# Computed mutation trials of a nanobody against a DUF4288 domain-containing protein

The target was a DUF4288 domain-containing protein from Pseudomonadota; the sequence shown may be one domain of it. The binder was a nanobody of 119 residues. Both chains are numbered sequentially from their first residue.

Target sequence: MALVYVTDIEYQADIKVFAVNERYQADLCFFEVDRDYKANTEAKWFFEDKDYKATVKIYWVEHEYQADLKVFRVTQEHLAGWQKSHRLITRLGKYTY

Starting binder sequence: QVQLVESGGGLVQAGGTLKLSCAASGSIDFINRMAWYRQAPGKQRELVASIGIRGNKNYADSVKGRFTISKDNAENTLYLRMNSLKPEDTAVYYCKARGLSDNRLRTYWGQGTQVTVSS

The two are predicted to dock like this:
């Protein structure tokens, strides 16, 4: 379950994230969901605005070299998923297996 | 491109009420957080209130109990209702939005609206 809190303070984040312009550049393609129970994979993100409810805290970085994870937002659920093997697989959520 | 346009500022007597509006227009993929900031002459811009995508609200200590932030998601409009205004609240008030636009992280600021509280 990926309940994502966006912090404005870099040291509070678990993961620094960079938004890429093209799908092929991404480590993970994510699909935004409007309900927490729909965030049933690491690639389906519910943006939580209470940090104590989040499964992961992220900080958006301005440059690719600063990021732990490169992401691309998709508008269709079936396009969401990990695009390649990555060290952060399983780190974005709880109960995602 | 997103544009933020503030309105509702003006001159008001101490103890008075104003309601500020911030209309968001343009192409935006999502807005994670919206906020009101203010800047008085000779001072740094400071956070007044913020509201998250799920409606979680935060306020600066100086305005708690007097100001209320809200948003209308259907109208893409952010509001600030300011009650019990004090001369110390005199400032230019700015709307801020942060989110993705064309899969790029963007921060948007409005042009500002002047609030003047006379004693």
């Amino acid at each position: 379950m990926a309940l994502v809190y966006v912090t404005d303070i870099e040291y509070q984040a678990d993961i620094k994230v960079f938004a890429v312009n093209e799908r092929y550049q991404a480590d993970l393609c994510f699909f935004e969901v409007d309900r927490d129970y729909k965030a049933n994979t690491e690639a389906k993100w519910f943006f939580e605005d209470k940090d104590y409810k989040a499964t992961v805290k992220i900080y958006w970085v301005e440059h690719e070299y600063q990021a732990d994870l490169k992401v691309f937002r998709v508008t269709q659920e079936h396009l969401a998923g990990w695009q390649k093997s990555h060290r952060l697989i399983t780190r974005l959520g709880k109960y995602t297996y | 491109q997103v544009q933020l346009v503030e309105s509702g500022g003006g001159l008001v007597q101490a103890g008075g009420t104003l309601k500020l509006s911030c209309a968001a227009s343009g192409s935006i993929d999502f807005i994670n957080r919206m906020a009101w900031y203010r800047q008085a002459p000779g001072k740094q811009r400071e956070l007044v209130a913020s509201i998250g995508i799920r409606g979680n609200k935060n306020y600066a200590d100086s305005v708690k109990g007097r100001f209320t932030i809200s948003k209308d998601n259907a109208e893409n409009t952010l509001y600030l209702r300011m009650n019990s205004l004090k001369p110390e609240d005199t400032a230019v008030y700015y709307c801020k939005a942060r989110g993705l636009s064309d899969n790029r992280l963007r921060t948007y600021w409005g042009q500002g609206t002047q609030v003047t509280v006379s004693s």

All structures and outcomes here were computed, not measured: each verdict rests on an interface score from a structure prediction model, and no assay was run.

The modelled site combined hydrophobic and aromatic target residues (Val6, Phe47, Trp60, Phe72) with acidic ones (Asp8, Glu32, Asp49). In the starting binder, CDR1 placed Phe30 against target Glu32 and Phe47, and Arg33 in a salt bridge with target Asp8. CDR2 met target Asp49 through Arg54, Gly55 and Asn56. CDR3 set Leu105 against target Trp60 and Asn103 against target Phe72. Each trial below was compared with the parent sequence, meaning the best design up to that point.

## Trial 1: Asp102→Asn

The mutation Asp102→Asn, in CDR3, left predicted binding essentially unchanged, and the parent sequence was kept. Neither side chain had a lasting contact with the target. The swap removed a negative charge, which probably mattered little because no target residue was close by.

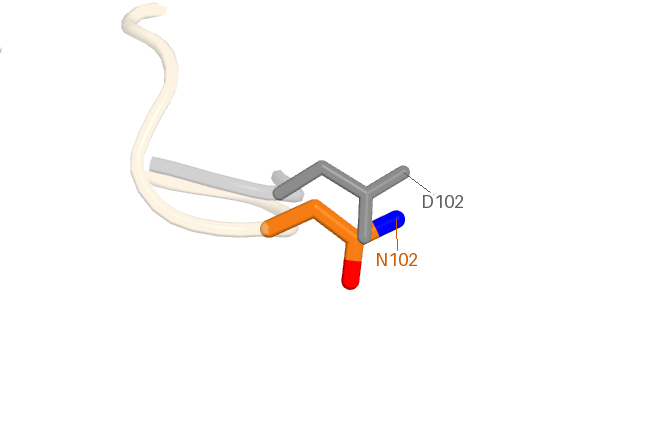
Close-up of Asp102→Asn, with the old side chain in gray and the new one in orange; target residues would be blue, but none is close enough to be drawn. These views use one predicted model apiece and draw its polar contacts as dashes; the description keeps to bonds found in a majority of the models.

## Trial 2: Asn56→Gly

With Asn56→Gly in CDR2, computed binding went up by a large margin, and Gly56 was carried forward. Asn56 had rested against target Asp49 and Lys50; Gly56 gave that up but kept its backbone hydrogen bond to Asp49. Elsewhere, binder Asn32 gained a hydrogen bond to target Trp60, while binder Phe30 lost its contacts with target Glu32 and Phe47. The smaller residue may have allowed a better fit here.

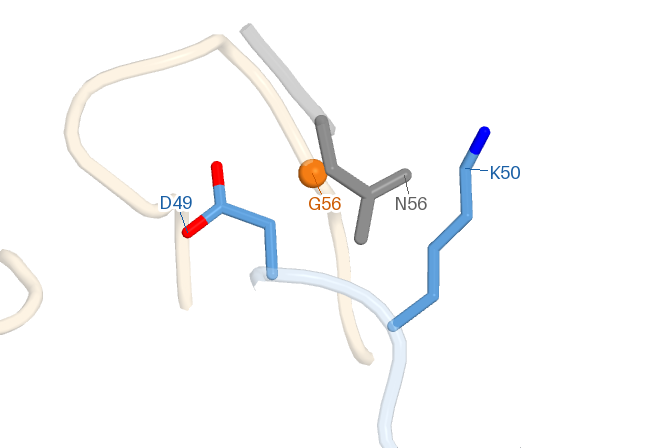
Close-up of Asn56→Gly with target residues Asp49 and Lys50.

## Trial 3: Arg98→Gly

Arg98→Gly, in CDR3, was far inferior by the score and was not kept. In the parent sequence, the Arg98 side chain formed a salt bridge with target Glu62, hydrogen-bonded to Tyr59 and to the backbone of Trp60, and lay against Tyr59. Gly98 had no steady target contact. Loss of the charged side chain beside an acidic residue is the likely reason.

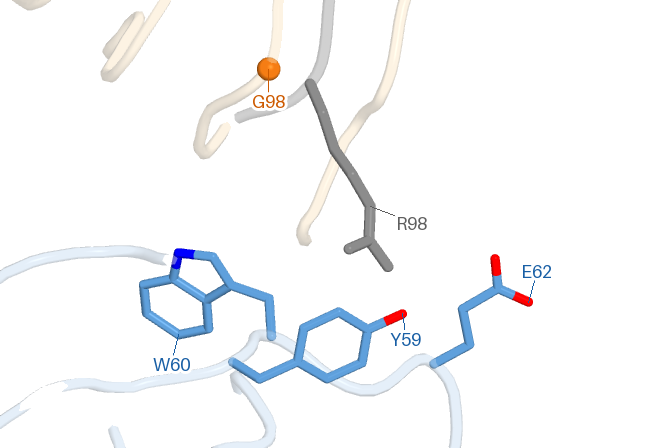
Close-up of Arg98→Gly with target residues Tyr59, Trp60 and Glu62.

## Trial 4: Arg98→Ala

Predicted binding was also greatly reduced by Arg98→Ala, and the parent sequence stood. Ala98, like Gly98, made none of the arginine's contacts with target Tyr59, Trp60 and Glu62. Binder Tyr37 and Asn58 also lost their hydrogen bonds to target Asp8. A small, uncharged side chain apparently could not replace arginine at this position.

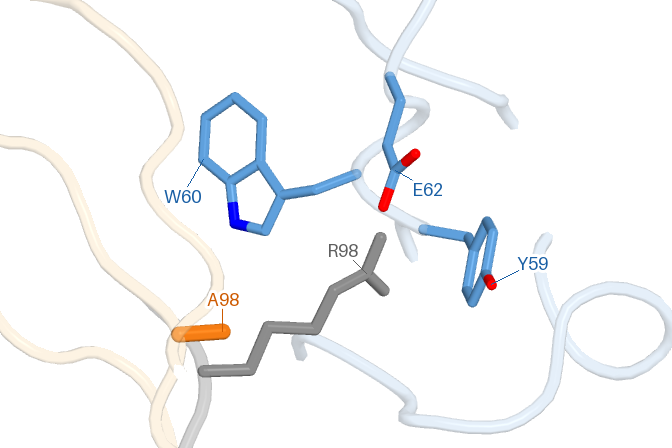
Close-up of Arg98→Ala with target residues Tyr59, Trp60 and Glu62.

## Trial 5: Arg54→Pro

Arg54→Pro, in CDR2, sharply lowered computed binding and was rejected. The parent's Arg54 lay against target Phe46 and Asp49, its side chain hydrogen-bonded to the backbone of Phe47, and its own backbone hydrogen-bonded to Asp49. The variant's interface was not predicted reliably enough to read new contacts. Loss of the long, positively charged side chain near Asp49 may have contributed.

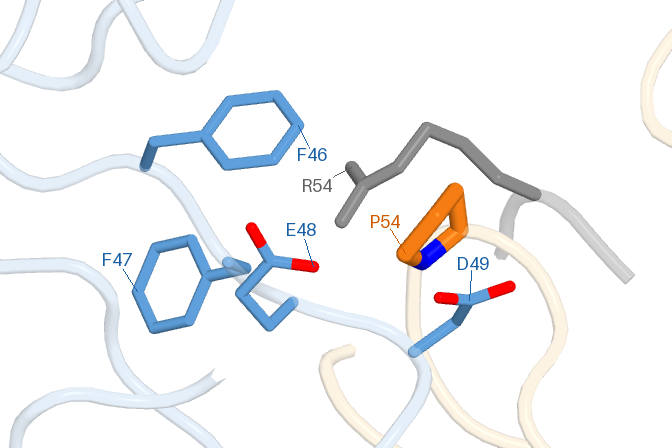
Close-up of Arg54→Pro with target residues Phe46, Phe47, Glu48 and Asp49.

## Trial 6: Arg54→Ser + Lys96→Ser + Arg98→Glu + Leu105→Met

This combination of one CDR2 mutation and three CDR3 mutations was far inferior by the score, so none was retained. It changed Arg54 and Arg98, along with Leu105, which had rested against target Trp60 and Glu62, and Lys96, which only grazed Asp8. Glu98 would have put a negative charge near target Glu62, a plausible source of repulsion. Without a dependable modelled interface, the individual contributions could not be separated.

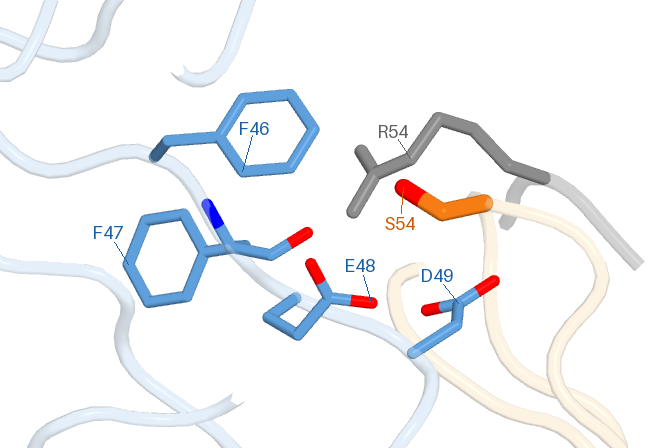
Close-up of Arg54→Ser, the variant laid onto the earlier design's pose, with target residues Phe46, Phe47, Glu48 and Asp49.

## Trial 7: Ile31→Leu + Gly52→Leu + Arg54→Tyr + Thr107→Val

Together, these mutations in all three CDRs caused a large drop in predicted binding, and the parent sequence was retained. Ile31 had no steady target contact, while Gly52 and Thr107 lay only at the edge of contact, near target Asp49 and Glu62 respectively. Arg54 had the most to lose, and tyrosine lacks its positive charge. Even so, the joint result assigned no blame, and the model offered no trustworthy new contacts.

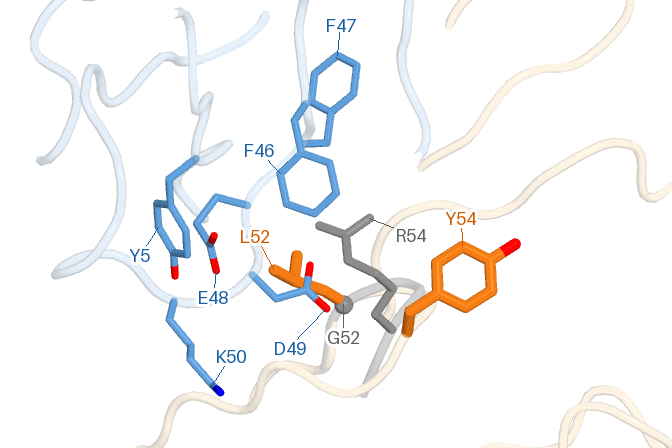
Close-up of Arg54→Tyr and Gly52→Leu, the variant laid onto the earlier design's pose, with target residues Tyr5, Phe46, Phe47, Glu48, Asp49 and Lys50.

## Trial 8: Arg54→Gly

Arg54→Gly alone was far inferior by the score, and Arg54 stayed. Glycine has no side chain with which to keep the arginine's contacts with target Phe46, Phe47 and Asp49, which probably explains at least part of the loss. The new interface itself was too uncertain to interpret.

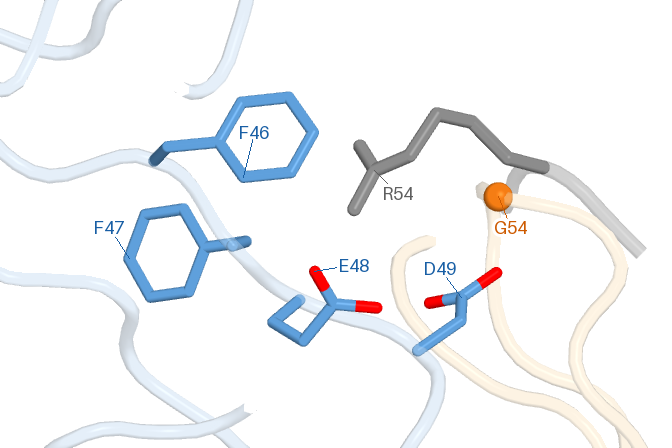
Close-up of Arg54→Gly, the variant laid onto the earlier design's pose, with target residues Phe46, Phe47, Glu48 and Asp49.

## Trial 9: Ser50→Lys

Computed binding went down steeply with Ser50→Lys in CDR2, and the mutation was dropped. Ser50 had hydrogen-bonded to target Asp8; Lys50 formed a salt bridge with the same residue. Binder Phe30 also gained contacts with target Glu32, Phe47 and Arg73, but binder Asn32 lost Val6 and Trp60, and Arg33 lost Tyr5. The longer lysine may have disturbed its neighbors more than its new charge pairing helped.

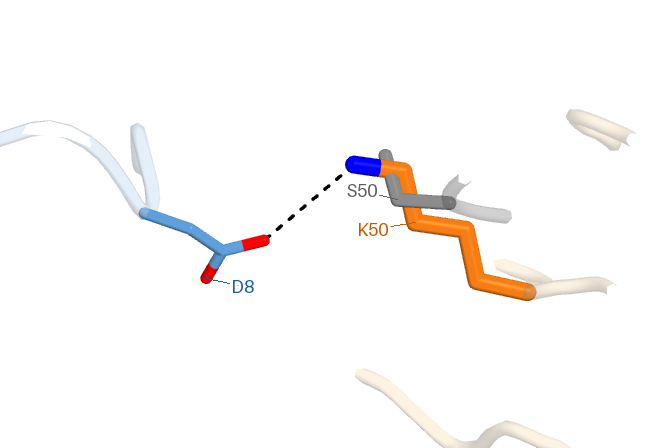
Close-up of Ser50→Lys with target residue Asp8.

## Trial 10: Gly52→Asp + Gly55→Leu + Arg98→Lys + Leu100→Ile

These four mutations, two in CDR2 and two in CDR3, gave far weaker predicted binding as a set, and the parent sequence was unchanged. Gly55 had a backbone hydrogen bond to target Asp49, and Leu100 lay against Ala19 and Trp60. Lys98 kept the positive charge of Arg98, while Asp52 added a negative one near target Asp49, possibly an unfavorable pairing. No reliable interface emerged to show which change mattered.

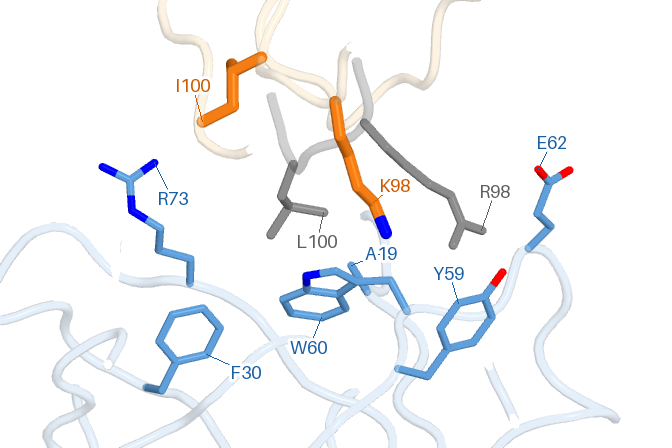
Close-up of Leu100→Ile and Arg98→Lys, the variant laid onto the earlier design's pose, with target residues Ala19, Phe30, Tyr59, Trp60, Glu62 and Arg73.

## Trial 11: Arg104→Ile

Arg104→Ile, in CDR3, was plainly superior by the score, and Ile104 joined Gly56 in the parent sequence. Both the old and the new side chain made only marginal contact with target Asn21, so the contacts do not explain the gain.

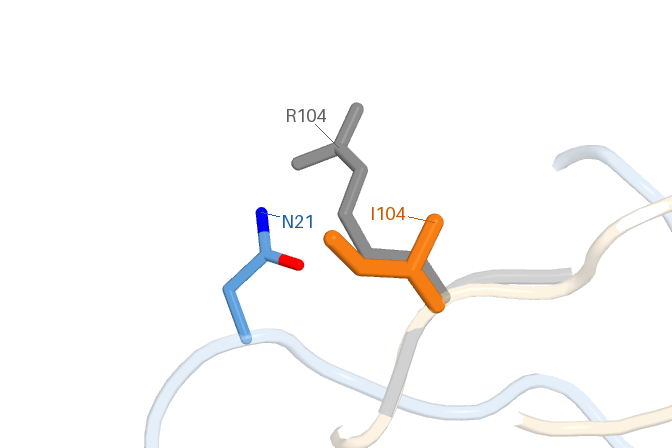
Close-up of Arg104→Ile with target residue Asn21.

## Trial 12: Arg54→Gly

Arg54→Gly, now tested alongside Ile104, again reduced predicted binding severely and was not adopted. The parent's Arg54 still made its contacts with target Phe46, Phe47 and Asp49, and the variant again lacked a dependable interface. The likely reason was the same: glycine could not supply the missing side-chain contacts.

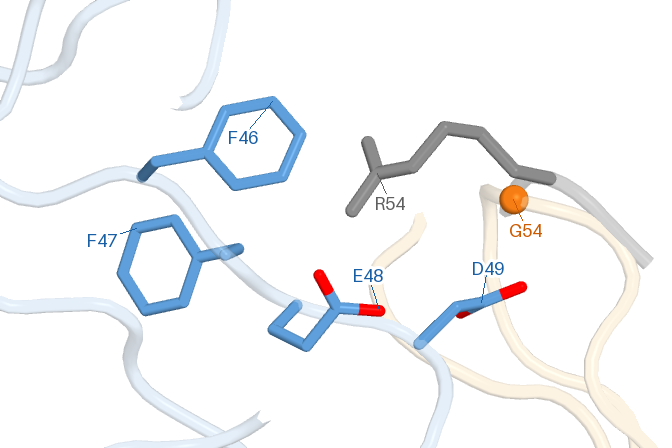
Close-up of Arg54→Gly, the variant laid onto the earlier design's pose, with target residues Phe46, Phe47, Glu48 and Asp49.

## Trial 13: Gly56→Ala

Gly56→Ala was far inferior by the score, and Gly56 remained. Ala56 kept the backbone hydrogen bond to target Asp49 and even added side-chain contact with it. However, binder Tyr37 and Leu47 lost contacts with target Asp8, and binder Arg98 no longer lay against Tyr59. The extra bulk, though small, may have upset the fit in this context.

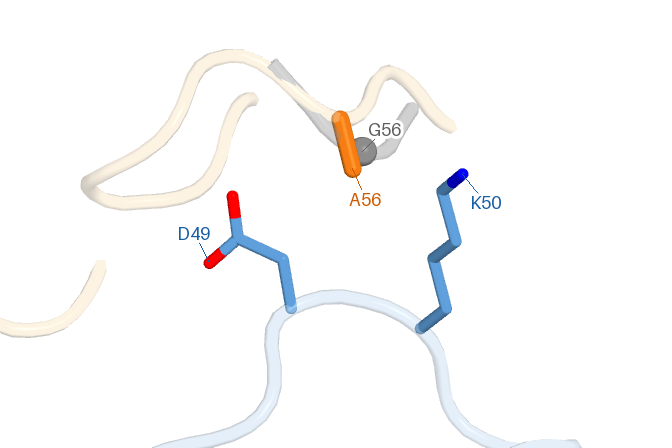
Close-up of Gly56→Ala with target residues Asp49 and Lys50.

## Trial 14: Asn32→Ile + Gly52→Leu + Arg54→Gly + Gly56→Ala

In combination, these CDR1 and CDR2 mutations improved predicted binding, and all four entered the parent sequence beside Ile104. The binder shifted on the target. Ile32 rested against target Trp60, Leu52 against Asp8, and Ala56 against Tyr5 and Asp49, while Gly54 kept only slight contact near Asp49. Binder Phe30 gained target Phe30, Glu32 and Phe47. Added hydrophobic surface may have helped, but the gain belongs to the set: Arg54→Gly and Gly56→Ala had each failed alone.

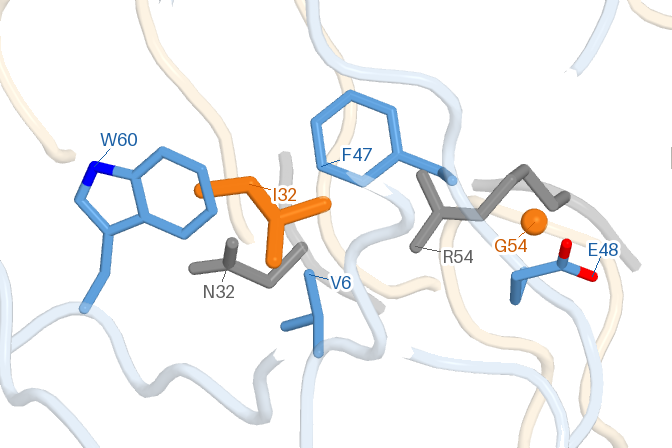
Close-up of Arg54→Gly and Asn32→Ile, the old binder laid onto the new pose, with target residues Val6, Phe47, Glu48 and Trp60.

## Trial 15: Arg33→Gln

Arg33→Gln, in CDR1, made no real difference to predicted binding, so Arg33 was kept. Arginine had formed a salt bridge with target Asp8, whereas the uncharged glutamine only skimmed that residue. In this pose, the charge pairing apparently contributed little to the score.

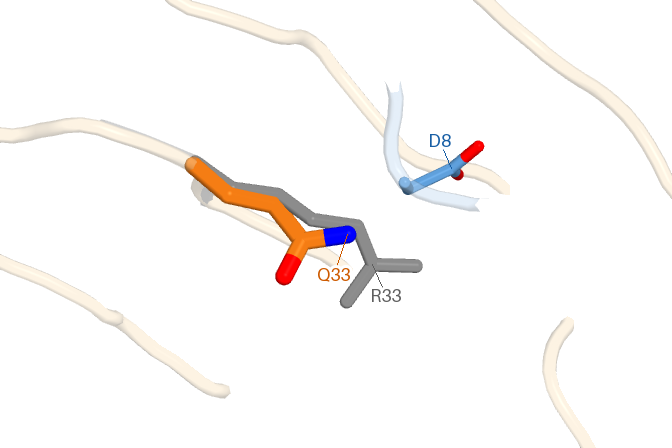
Close-up of Arg33→Gln with target residue Asp8.

## Trial 16: Phe30→Trp

Phe30→Trp, in CDR1, lowered computed binding, and Phe30 was retained. Trp30 still touched target Phe30, Glu32, Phe47, Trp60 and Arg73, and it added a hydrogen bond to Glu32. Binder Leu105 lost contact with target Glu62. The larger aromatic ring may have fitted less well, although the contacts alone do not settle the matter.

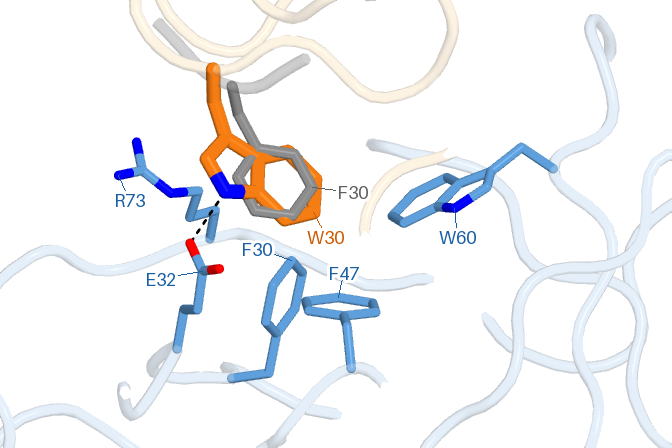
Close-up of Phe30→Trp with target residues Phe30, Glu32, Phe47, Trp60 and Arg73.

## Trial 17: Gly55→Asp

With Gly55→Asp in CDR2, the score stayed level, and the parent sequence was not replaced. Both residues made only fleeting contact with target Asp49, although the neighboring Gly54 gained a backbone-to-backbone hydrogen bond with it. Any repulsion between the two aspartates was evidently too small to show in the outcome.

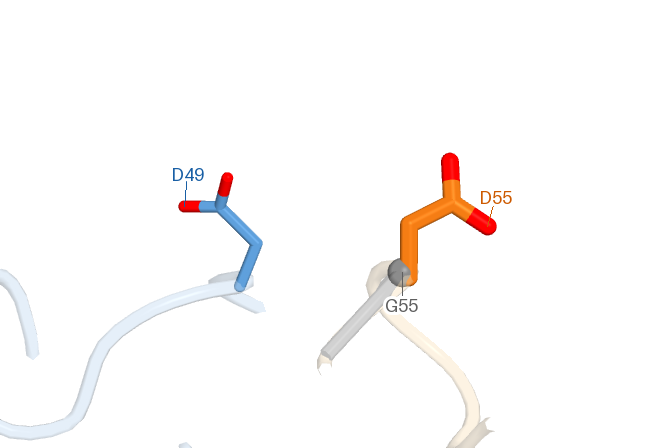
Close-up of Gly55→Asp with target residue Asp49.

## Trial 18: Arg106→Lys

Arg106→Lys, in CDR3, left computed binding about where it was, and Arg106 was kept. Neither residue had a steady target contact, and the positive charge was preserved, so a neutral result is unsurprising.

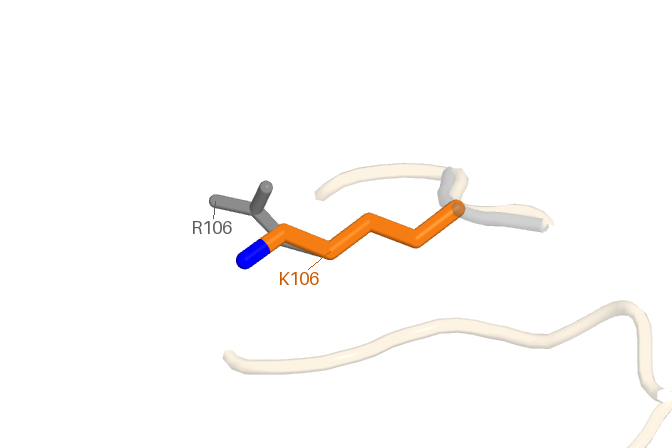
Close-up of Arg106→Lys, with no target residue close enough to be drawn.

## Trial 19: Gly99→Leu

Gly99→Leu, in CDR3, was inferior by the score, and the parent sequence was retained. Residue 99 had no steady target contact before or after. Nearby, binder Leu100 exchanged target Arg73 for Ala19, and Asn103 lost Phe72; in CDR1, binder Phe30 lost Glu32. The bulkier leucine may have disturbed the loop indirectly.

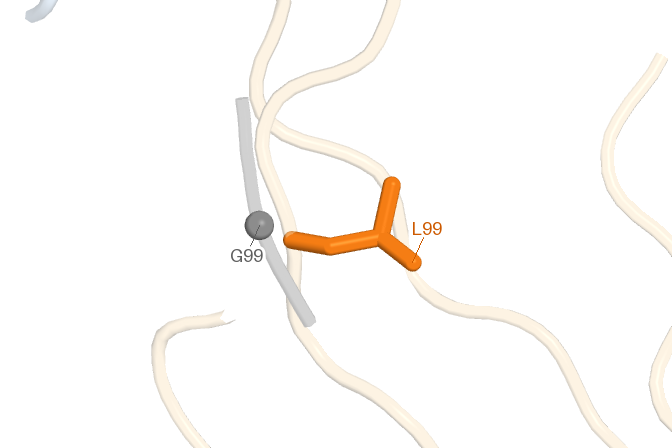
Close-up of Gly99→Leu, with no target residue close enough to be drawn.

## Final design

The best design overall was the one from trial 14. Relative to the starting binder, it carried Asn32→Ile, Gly52→Leu, Arg54→Gly, Asn56→Ala and Arg104→Ile, and its predicted binding was far better.

Final binder sequence: QVQLVESGGGLVQAGGTLKLSCAASGSIDFIIRMAWYRQAPGKQRELVASILIGGAKNYADSVKGRFTISKDNAENTLYLRMNSLKPEDTAVYYCKARGLSDNILRTYWGQGTQVTVSS

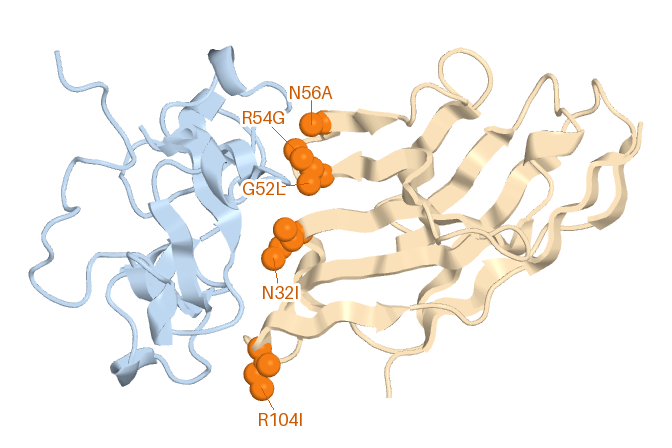
The whole final complex, with the target in pale blue, the binder in pale orange and the side chains that differ from the start as orange spheres.

## What this target wants from a binder

The clearest preference in the predictions was for arginine at position 98, where it reached target Glu62 and the backbone of Trp60. Glycine and alanine both failed there; lysine and glutamate appeared only in failed combinations, so their own effects remain unknown. At position 30, phenylalanine suited the target's mixed aromatic and charged surface better than tryptophan did.

Hydrophobic side chains were favored around target Val6, Phe47 and Trp60. In the final model, Ile32 and Leu105 met Trp60, while Ile53 met Val6 and Phe47. The value of Ile32 and Leu52 was shown only as part of a set. Isoleucine was favored over arginine at position 104, for reasons the contacts did not reveal.

CDR2 depended on context. Arg54 was needed in the earlier poses but was replaced by glycine in the final set. Position 56 favored glycine over asparagine, and alanine worked only with its companion mutations. Such residues are best judged together.

The predictions advise against lysine at position 50, despite its salt bridge with target Asp8, and against leucine at position 99. Positions 33, 55, 102 and 106 tolerated the single changes tried, which makes them candidates for adjusting other properties. Across the trials, an added contact or charge pair did not guarantee better predicted binding; preserving the surrounding fit appeared to matter as much.